# Redesigning a minibinder against a bacterial glycosyltransferase

A lysine sits at the end of a strand in this glycosyltransferase from Gammaproteobacteria, offering a partner both a positive charge and a long hydrocarbon stem. Much of the site around it is made of loops.

The target sequence is: MSTALLVFSKAPVAGAVKTRLIPALGAQGAARLQQRMTRWMVKEAVASGVGEVTLCCAPDCTHPDFQQLQQMGVRLQQQHVGDIGQRMSLAIDQALQQYSSVILMGCDCPQLDRERLQQVDQALQQVEVVLLPAEDGGYVLIAMRGSLPQLFEGIDWSSERVMTQTEAVLNQHGVSWKALPTVTDIDRPEDLINVPKAWLDE

The starting minibinder, 73 residues long, is: METPEEALNRLIEAYAAYVEASEDGDEEAREEAERAFREQAEYIKANPELLRNADFNLEDLEKRVEMGAGDKI

Folding the sequences together gives this model.
Amino acid sequence: MSTALLVFSKAPVAGAVKTRLIPALGAQGAARLQQRMTRWMVKEAVASGVGEVTLCCAPDCTHPDFQQLQQMGVRLQQQHVGDIGQRMSLAIDQALQQYSSVILMGCDCPQLDRERLQQVDQALQQVEVVLLPAEDGGYVLIAMRGSLPQLFEGIDWSSERVMTQTEAVLNQHGVSWKALPTVTDIDRPEDLINVPKAWLDE
Amino acid sequence: METPEEALNRLIEAYAAYVEASEDGDEEAREEAERAFREQAEYIKANPELLRNADFNLEDLEKRVEMGAGDKI
Repeated sequence: MSTALLVFSKAPVAGAVKTRLIPALGAQGAARLQQRMTRWMVKEAVASGVGEVTLCCAPDCTHPDFQQLQQMGVRLQQQHVGDIGQRMSLAIDQALQQYSSVILMGCDCPQLDRERLQQVDQALQQVEVVLLPAEDGGYVLIAMRGSLPQLFEGIDWSSERVMTQTEAVLNQHGVSWKALPTVTDIDRPEDLINVPKAWLDE
Repeated sequence: METPEEALNRLIEAYAAYVEASEDGDEEAREEAERAFREQAEYIKANPELLRNADFNLEDLEKRVEMGAGDKI
């Protein structure tokens, strides 16, 4: 079984990333944190040995930090246009043309290390969809063995109901699925307690 | 006359408001912030000296707004 690992990341441009953290870190500090979290996630994804890693870049792949990560043996791919559901659905379906399964993740969860990715891969051998829920009611990772575009339609992405709505779609389509233990992503200043101290250094 | 720093800070603030409103599902705030962002971007384009000494990429921010990537992921 071949697996694609899709890491979604936005280019670490000052003022354009981790904007809720800008009051605490400054625009440059938030961009540095984005850069460090992206590099760490790519490193963990590669080291997991689970599959082939693609960095899915927004707004495009031209940022020098993304091009430096290509030297770690990852492919670069521009994200599609659309809301997050459309972008995830299109990236997953594109990857399923070449791989038997897909694991898609963001870069905002420092708990999502290589061991967690190996657990996701193991769970994906037992069920068709694996989710890693976030405490805010969303998820930081979705893994799938087949296409189900409906899973990304009609979801209120701005709400705490994302996991609940996703589960309802899975159940309505009779898809086997599993949620792994809930994690915390880094979005607001209070989340910085969950970030390694070295990542906040100037 | 607005300084380069003040002009760029206003653009960054409008972009941040656009991201926050998009993530919160506040359509009215999102449209207002997007309008403010586009107006400030046009002002800066009309006064390109505001960017000459800034480590900043207006085209990057515009592309993020155009592609609909106003979420954190």

All structures and outcomes here are computed predictions rather than measurements, and real binding may differ.

That lysine, target Lys10, meets the binder's C-terminal tail. Binder helix 1 lies against target Gly15, Ala16, Thr19 and Arg20, while helix 3 reaches target Pro59. Each round makes replacements in the incumbent, the best design so far.

## Round 1: Leu61Ile and Lys72Tyr

Binder Leu61 in helix 3 rests on target Ala16, and tail residue Lys72 forms salt bridges with target Asp136, Asp185 and Asp187. What happens when the leucine is reshaped and the charge removed?

Prediction: Expected binding is about the same, and the incumbent stays. Ile61 still touches Ala16, while Tyr72 moves to target Ile84 and Gly106, and the tail's backbone loses its hydrogen bonds to target Lys10. New nonpolar contact may offset the lost polar interactions.

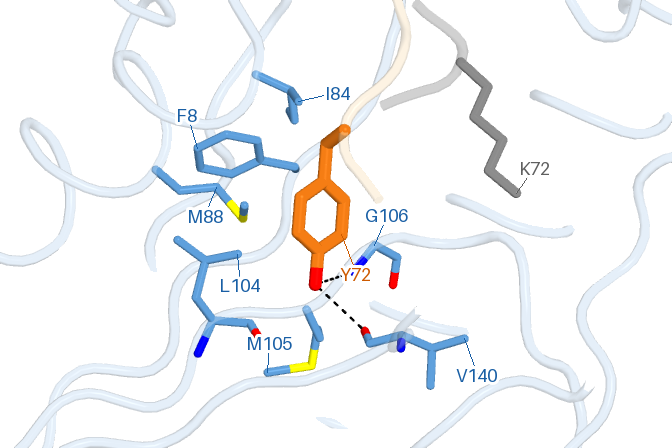
Lys72Tyr near target Phe8, Ile84 and Gly106, with the old binder laid onto the new pose, the old side chain gray, the new one orange and target residues blue. These views use one predicted model apiece and draw its polar contacts as dashes; some don't hold up in repeat predictions, and the text doesn't count them.

## Round 2: Gly25Met and Asp60His

Gly25, in a binder loop, only grazes target Ser158, and binder Asp60 in helix 3 lies against target Pro59. How do larger side chains fare here?

Prediction: The pair comes out far behind, and the model cannot place the binder reliably. The loop may need glycine's flexibility, but the effects of the replacements cannot be separated.

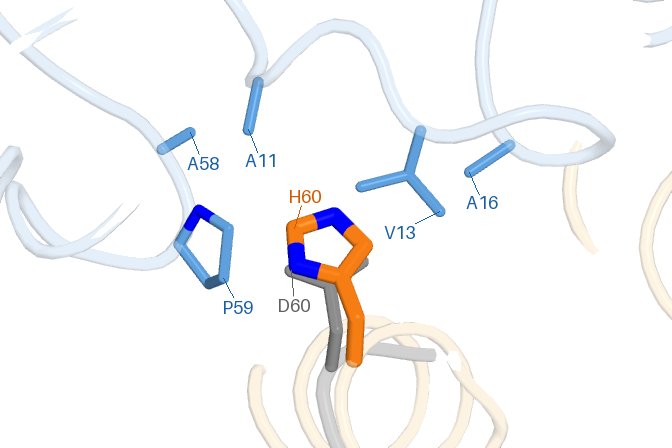
Asp60His with target Ala11, Val13 and Pro59.

## Round 3: Lys63Trp

Binder Lys63 in helix 3 touches target Pro59 and pairs with the target's Asp60. Can a broad aromatic ring take its place?

Prediction: The calculation strongly disfavors it and yields no dependable pose. Tryptophan cannot form the salt bridge, and its bulk may also be hard to fit.

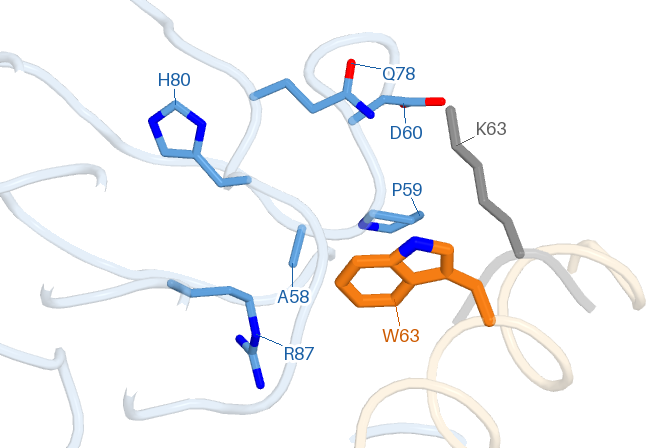
Lys63Trp with target Pro59, Asp60 and His80.

## Round 4: Leu61Ala

Binder Leu61 contacts target Ala16. What does trimming it to a methyl group do?

Prediction: Predicted binding is weaker, and the binder's placement becomes uncertain. Since isoleucine appears tolerated, this position probably needs some nonpolar bulk more than an exact shape.

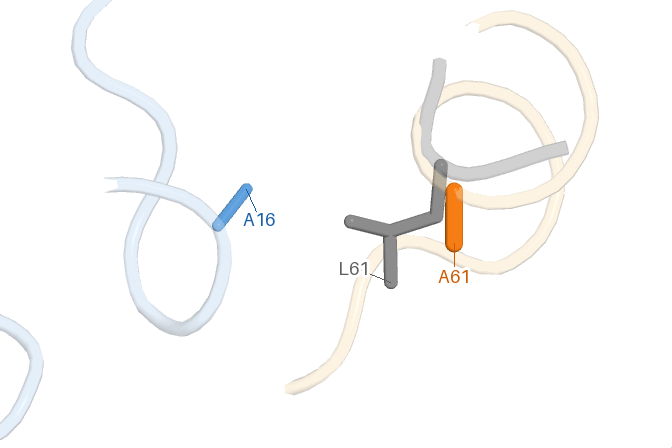
Leu61Ala with target Ala16.

## Round 5: Tyr15Phe and Ile73Leu

Binder Tyr15 in helix 1 leans on target Ala16, and the binder's terminal Ile73 meets target Ile84. Does it matter if one loses a hydroxyl and the other shifts its branch point?

Prediction: This is expected to be a much weaker binder, with no convincing bound arrangement. Both replacements are conservative, and the earlier contacts do not explain the drop.

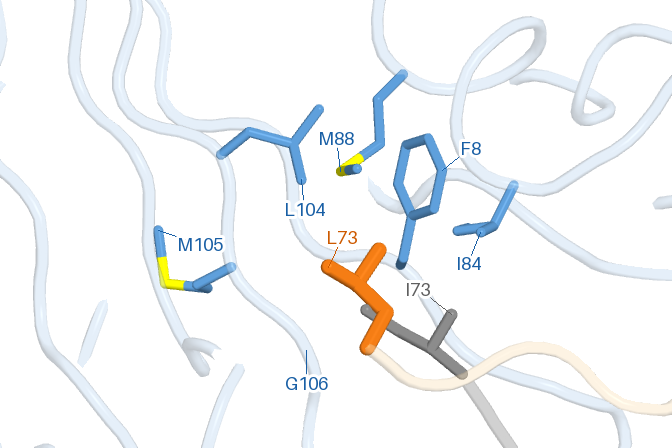
Ile73Leu with target Phe8, Ile84 and Leu104.

## Round 6: Asn57His

Binder Asn57 in helix 3 has no lasting contact with the target. What difference does a histidine ring make?

Prediction: The variant comes out ahead and becomes the incumbent. His57 settles against target Val13, as does its binder neighbor Phe56. Covering this nonpolar loop residue plausibly accounts for the gain.

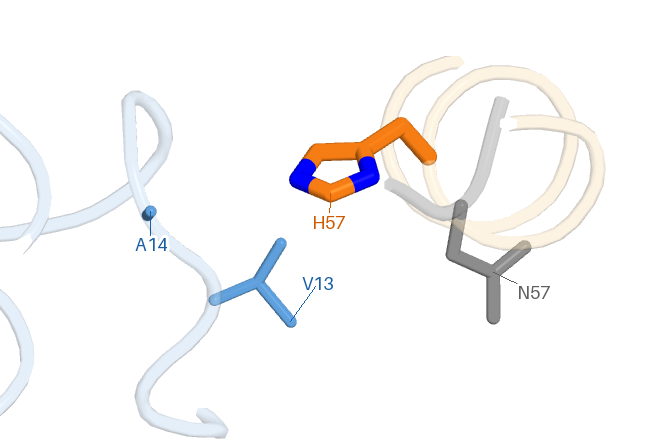
Asn57His with target Val13 and Ala14.

## Round 7: Ile73Trp

In the incumbent, binder Ile73 touches target Ile84 and Gly106. How does the largest side chain fare at the tail's tip?

Prediction: Predicted binding is stronger, and Trp73 is kept. It retains those contacts, adds target Phe8, Leu104, Met105 and Val140, and hydrogen-bonds through its backbone to target Gln79. The indole probably fills a hydrophobic pocket that isoleucine only enters. Elsewhere, binder His57 gains a hydrogen bond to the backbone of target Ala14, while binder Ala16 leaves target Thr19.

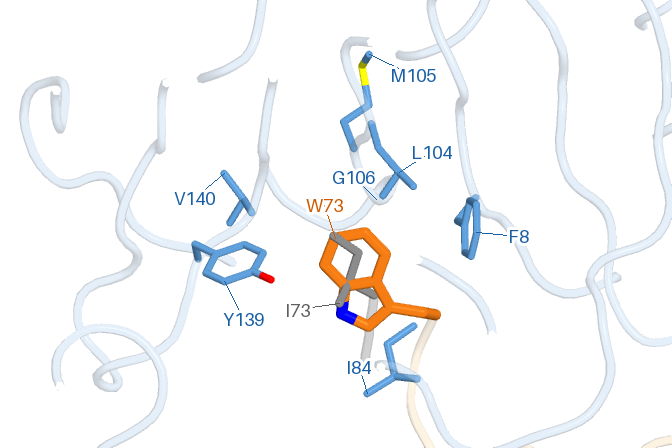
Ile73Trp with target Phe8, Ile84, Leu104 and Val140.

## Round 8: His57Tyr and Ala69Gln

Binder His57 engages target Val13 and Ala14, and the backbone of tail residue Ala69 hydrogen-bonds to target Lys10. What follows from enlarging both?

Prediction: The design falls far behind in the prediction, with no trustworthy pose. Tyrosine may miss histidine's hydrogen bond, or glutamine may disturb the tail; neither is tested alone.

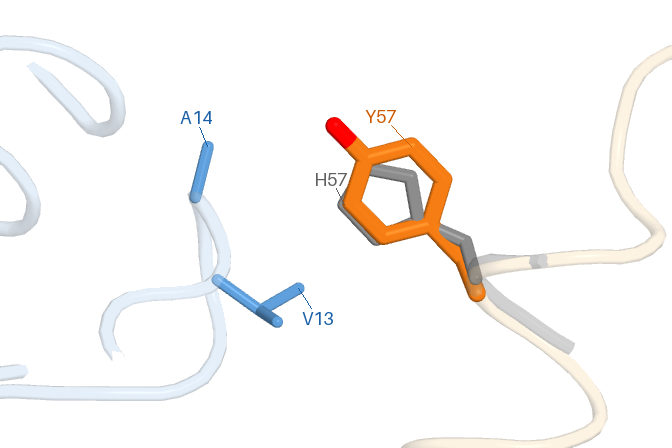
His57Tyr with target Val13 and Ala14, the variant laid onto the earlier design's pose.

## Round 9: Arg64Met

Binder Arg64 in helix 3 hydrogen-bonds to the backbone of target Ala11 and lies against target Ala16 and Pro59. Does an uncharged, flexible chain suit this spot?

Prediction: Methionine is disfavored by the calculation. It keeps the packing and adds target Lys10, but gives up the hydrogen bond. Binder His57 also loses its bond to target Ala14, and binder Asp71 its salt bridge to Lys10, though binder Ala16 regains target Thr19. In this setting, the polar losses seem to outweigh the added packing.

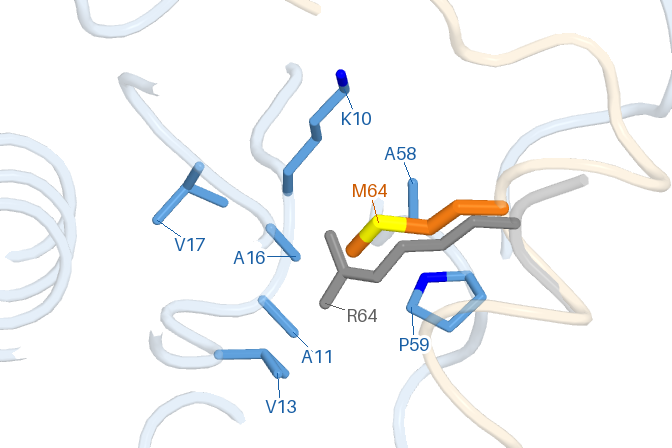
Arg64Met with target Lys10, Ala11, Ala16 and Pro59.

## Round 10: Asp60Tyr

Binder Asp60 now sits against target Val13. What if an aromatic ring faces that valine instead?

Prediction: Far weaker binding is expected, and the incumbent stands. The model settles on no clear pose, so there are no contacts to explain the result.

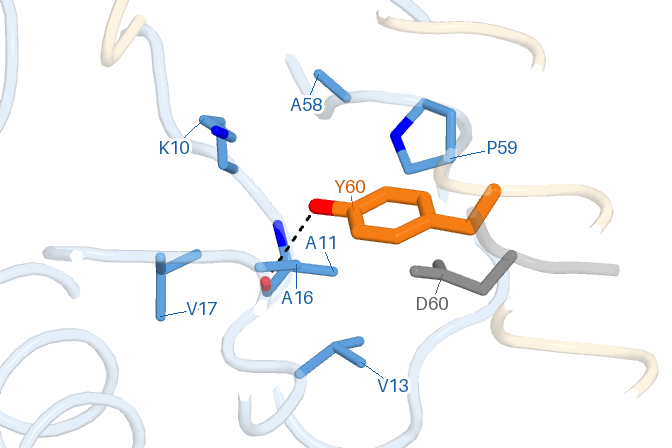
Asp60Tyr with target Ala11, Val13 and Pro59.

## Round 11: Met67Gln and Lys72Arg

Binder Met67 in helix 3 touches target Ala58, Pro59 and Gln79, and shares a backbone hydrogen bond with target Gly82. Binder Lys72 pairs with target Asp185. How do a polar amide and a different positive group compare?

Prediction: The pair is heavily disfavored, and the binder's position is unresolved. Arginine preserves the charge, so losing methionine's nonpolar contact is the likelier cause, though it is not isolated.

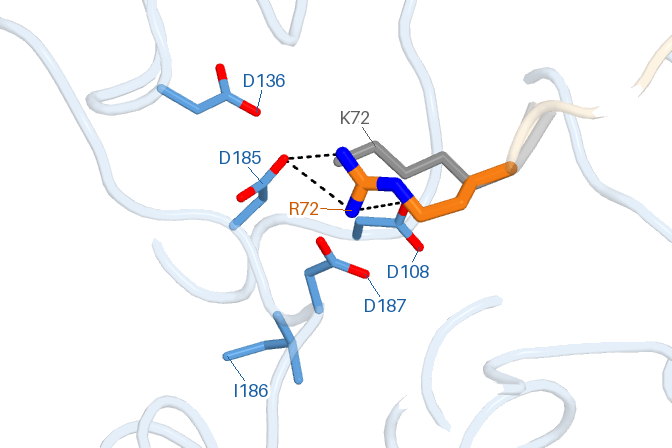
Lys72Arg with target Asp108, Asp136, Asp185 and Asp187.

## Round 12: Glu23Arg and Lys72Arg

Binder Glu23 in helix 1 pairs with target Arg20 but lies near the negative target Asp187. Binder Lys72 still bridges to target Asp185. What does arginine do at both positions?

Prediction: This is expected to be a stronger binder, and both replacements carry forward. Arg23 pairs with Asp187 and lies along Arg20 despite their like charges. Arg72 forms salt bridges with target Asp108, Asp136, Asp185 and Asp187 and hydrogen-bonds to the backbone of target Ile186. Arginine's broad charged tip likely suits this acidic cluster, although neither replacement can claim the gain alone.

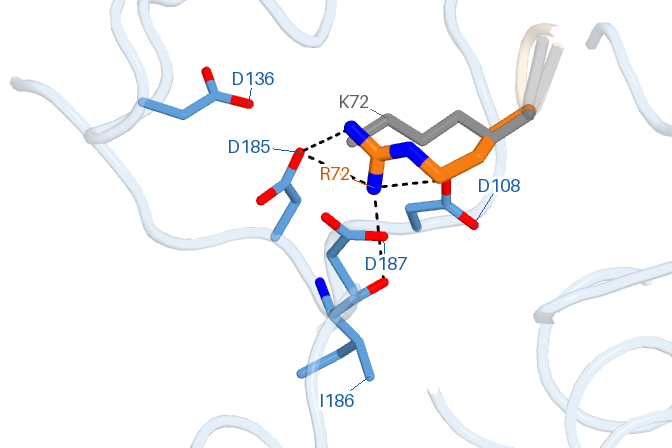
Lys72Arg with target Asp108, Asp136, Asp185, Ile186 and Asp187.

## Round 13: Arg64Leu and Met67Tyr

Binder Arg64 hydrogen-bonds to the backbones of target Ala11 and Ala16, while binder Met67 meets target Ala58, Pro59 and Gly82. Do leucine and tyrosine suit this end of helix 3?

Prediction: They come out far behind. Leu64 contacts target Lys10, Ala58 and Pro59. Tyr67 touches target Pro59 and Val81 and hydrogen-bonds to target Gln78, but the Gly82 bond disappears. Binder His57 also loses its contacts, suggesting that the helix sits differently.

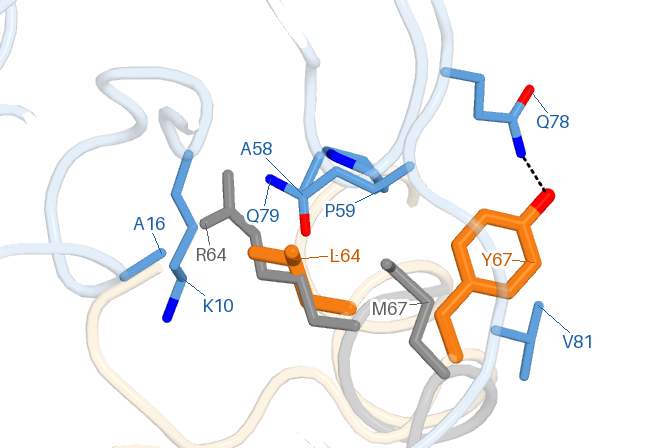
Met67Tyr and Arg64Leu with target Lys10, Pro59, Gln78 and Val81.

## Round 14: Glu59Tyr and Asp60Tyr

In helix 3, binder Glu59 has no consistent partner, and binder Asp60 touches target Val13 and Pro59. What happens when both acids become tyrosines?

Prediction: The calculation favors the pair, which joins the incumbent. Tyr59 lies against target Asp60 and hydrogen-bonds to it. Tyr60 spreads over target Ala11, Val13, Pro59 and His63, with hydrogen bonds to target Thr62 and the His63 backbone.

Asp60Tyr alone is strongly disfavored in round 10, so context matters. Tyr59 may help seat its neighbor, but the arginines from round 12 could also contribute.

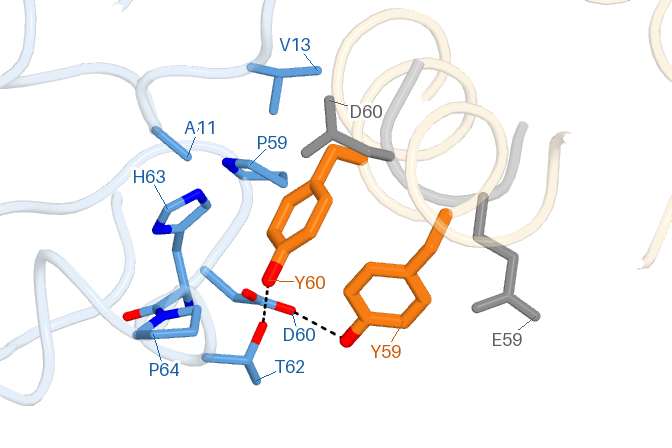
Asp60Tyr and Glu59Tyr with target Val13, Asp60, Thr62 and His63.

## Round 15: Met67Tyr

Binder Met67 now touches target Ala58, Pro59, Gln79 and Val81, and keeps its backbone bond to target Gly82. How does tyrosine fare here as the only replacement?

Prediction: Predicted binding is much weaker. Tyr67 hydrogen-bonds to target Gln78 and the Pro59 backbone, but loses Ala58 and Gly82, while binder Arg64 loses its bonds to the target backbone. The rigid ring probably fits poorly where methionine can bend, which may also explain round 13.

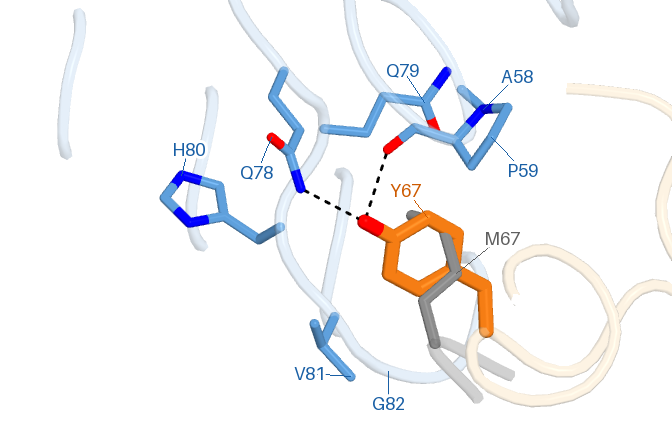
Met67Tyr with target Ala58, Pro59, Gln78 and Gly82.

## Round 16: Arg64Leu and Ala69Pro

Binder Arg64 touches target Lys10 and Pro59 and bonds to the backbones of target Ala11 and Ala16. The backbone of binder Ala69 bonds to Lys10. What comes of pairing leucine with a proline in the tail?

Prediction: The design comes out ahead and becomes the incumbent. Leu64 nestles against target Lys10, Ala58 and Pro59, and Pro69 meets target Asp83. The old residues' hydrogen bonds are gone, as is some packing by binder Leu61 and Met67, but binder Tyr15 now touches Lys10 and hydrogen-bonds to it. That bond and a stiffer tail may supply compensation that Arg64Met lacks, though the replacements' separate shares are unknown.

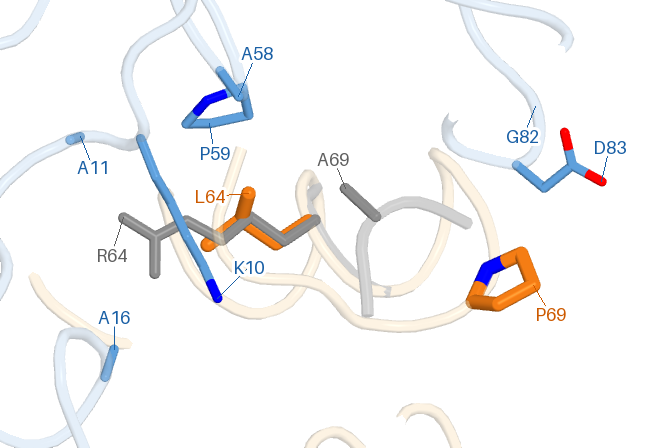
Arg64Leu and Ala69Pro with target Lys10, Ala58, Pro59 and Asp83.

## The resulting design

This incumbent is the best overall, with far stronger predicted binding than the start. It carries Glu23Arg, Asn57His, Glu59Tyr, Asp60Tyr, Arg64Leu, Ala69Pro, Lys72Arg and Ile73Trp.

Its sequence is: METPEEALNRLIEAYAAYVEASRDGDEEAREEAERAFREQAEYIKANPELLRNADFHLYYLEKLVEMGPGDRW

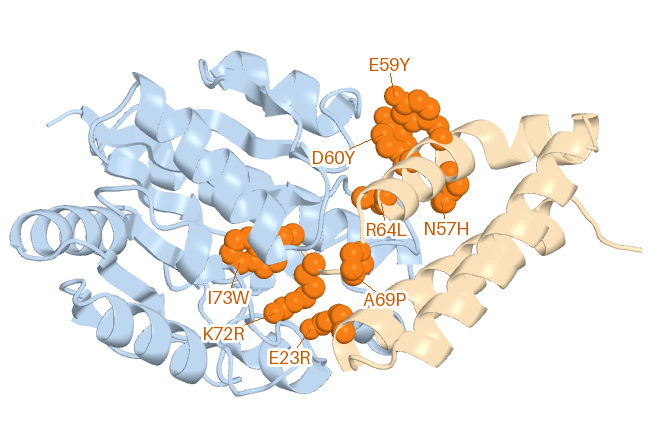
The whole final complex, with the target pale blue, the binder pale orange and side chains that differ from the start as orange spheres.

## What this target wants from a binder

In the binder's tail, the predictions favor tryptophan at 73 for the hydrophobic pocket around target Phe8 and Leu104. They also favor arginine at 72, together with arginine at 23, facing the target's aspartates.

Along helix 3, they favor histidine at 57 against target Val13, paired tyrosines at 59 and 60, nonpolar bulk at 61, lysine at 63 opposite target Asp60, and flexible methionine at 67. Leucine at 64 is favored alongside proline at 69, with binder Tyr15 and the Asp71 backbone hydrogen-bonding to target Lys10.

The calculations argue against tryptophan at 63, tyrosine and probably glutamine at 67, alanine at 61, and a lone methionine replacement at 64. Positions 60 and 64 are best judged with their neighbors, since the same side chain there appears in both favored and disfavored designs.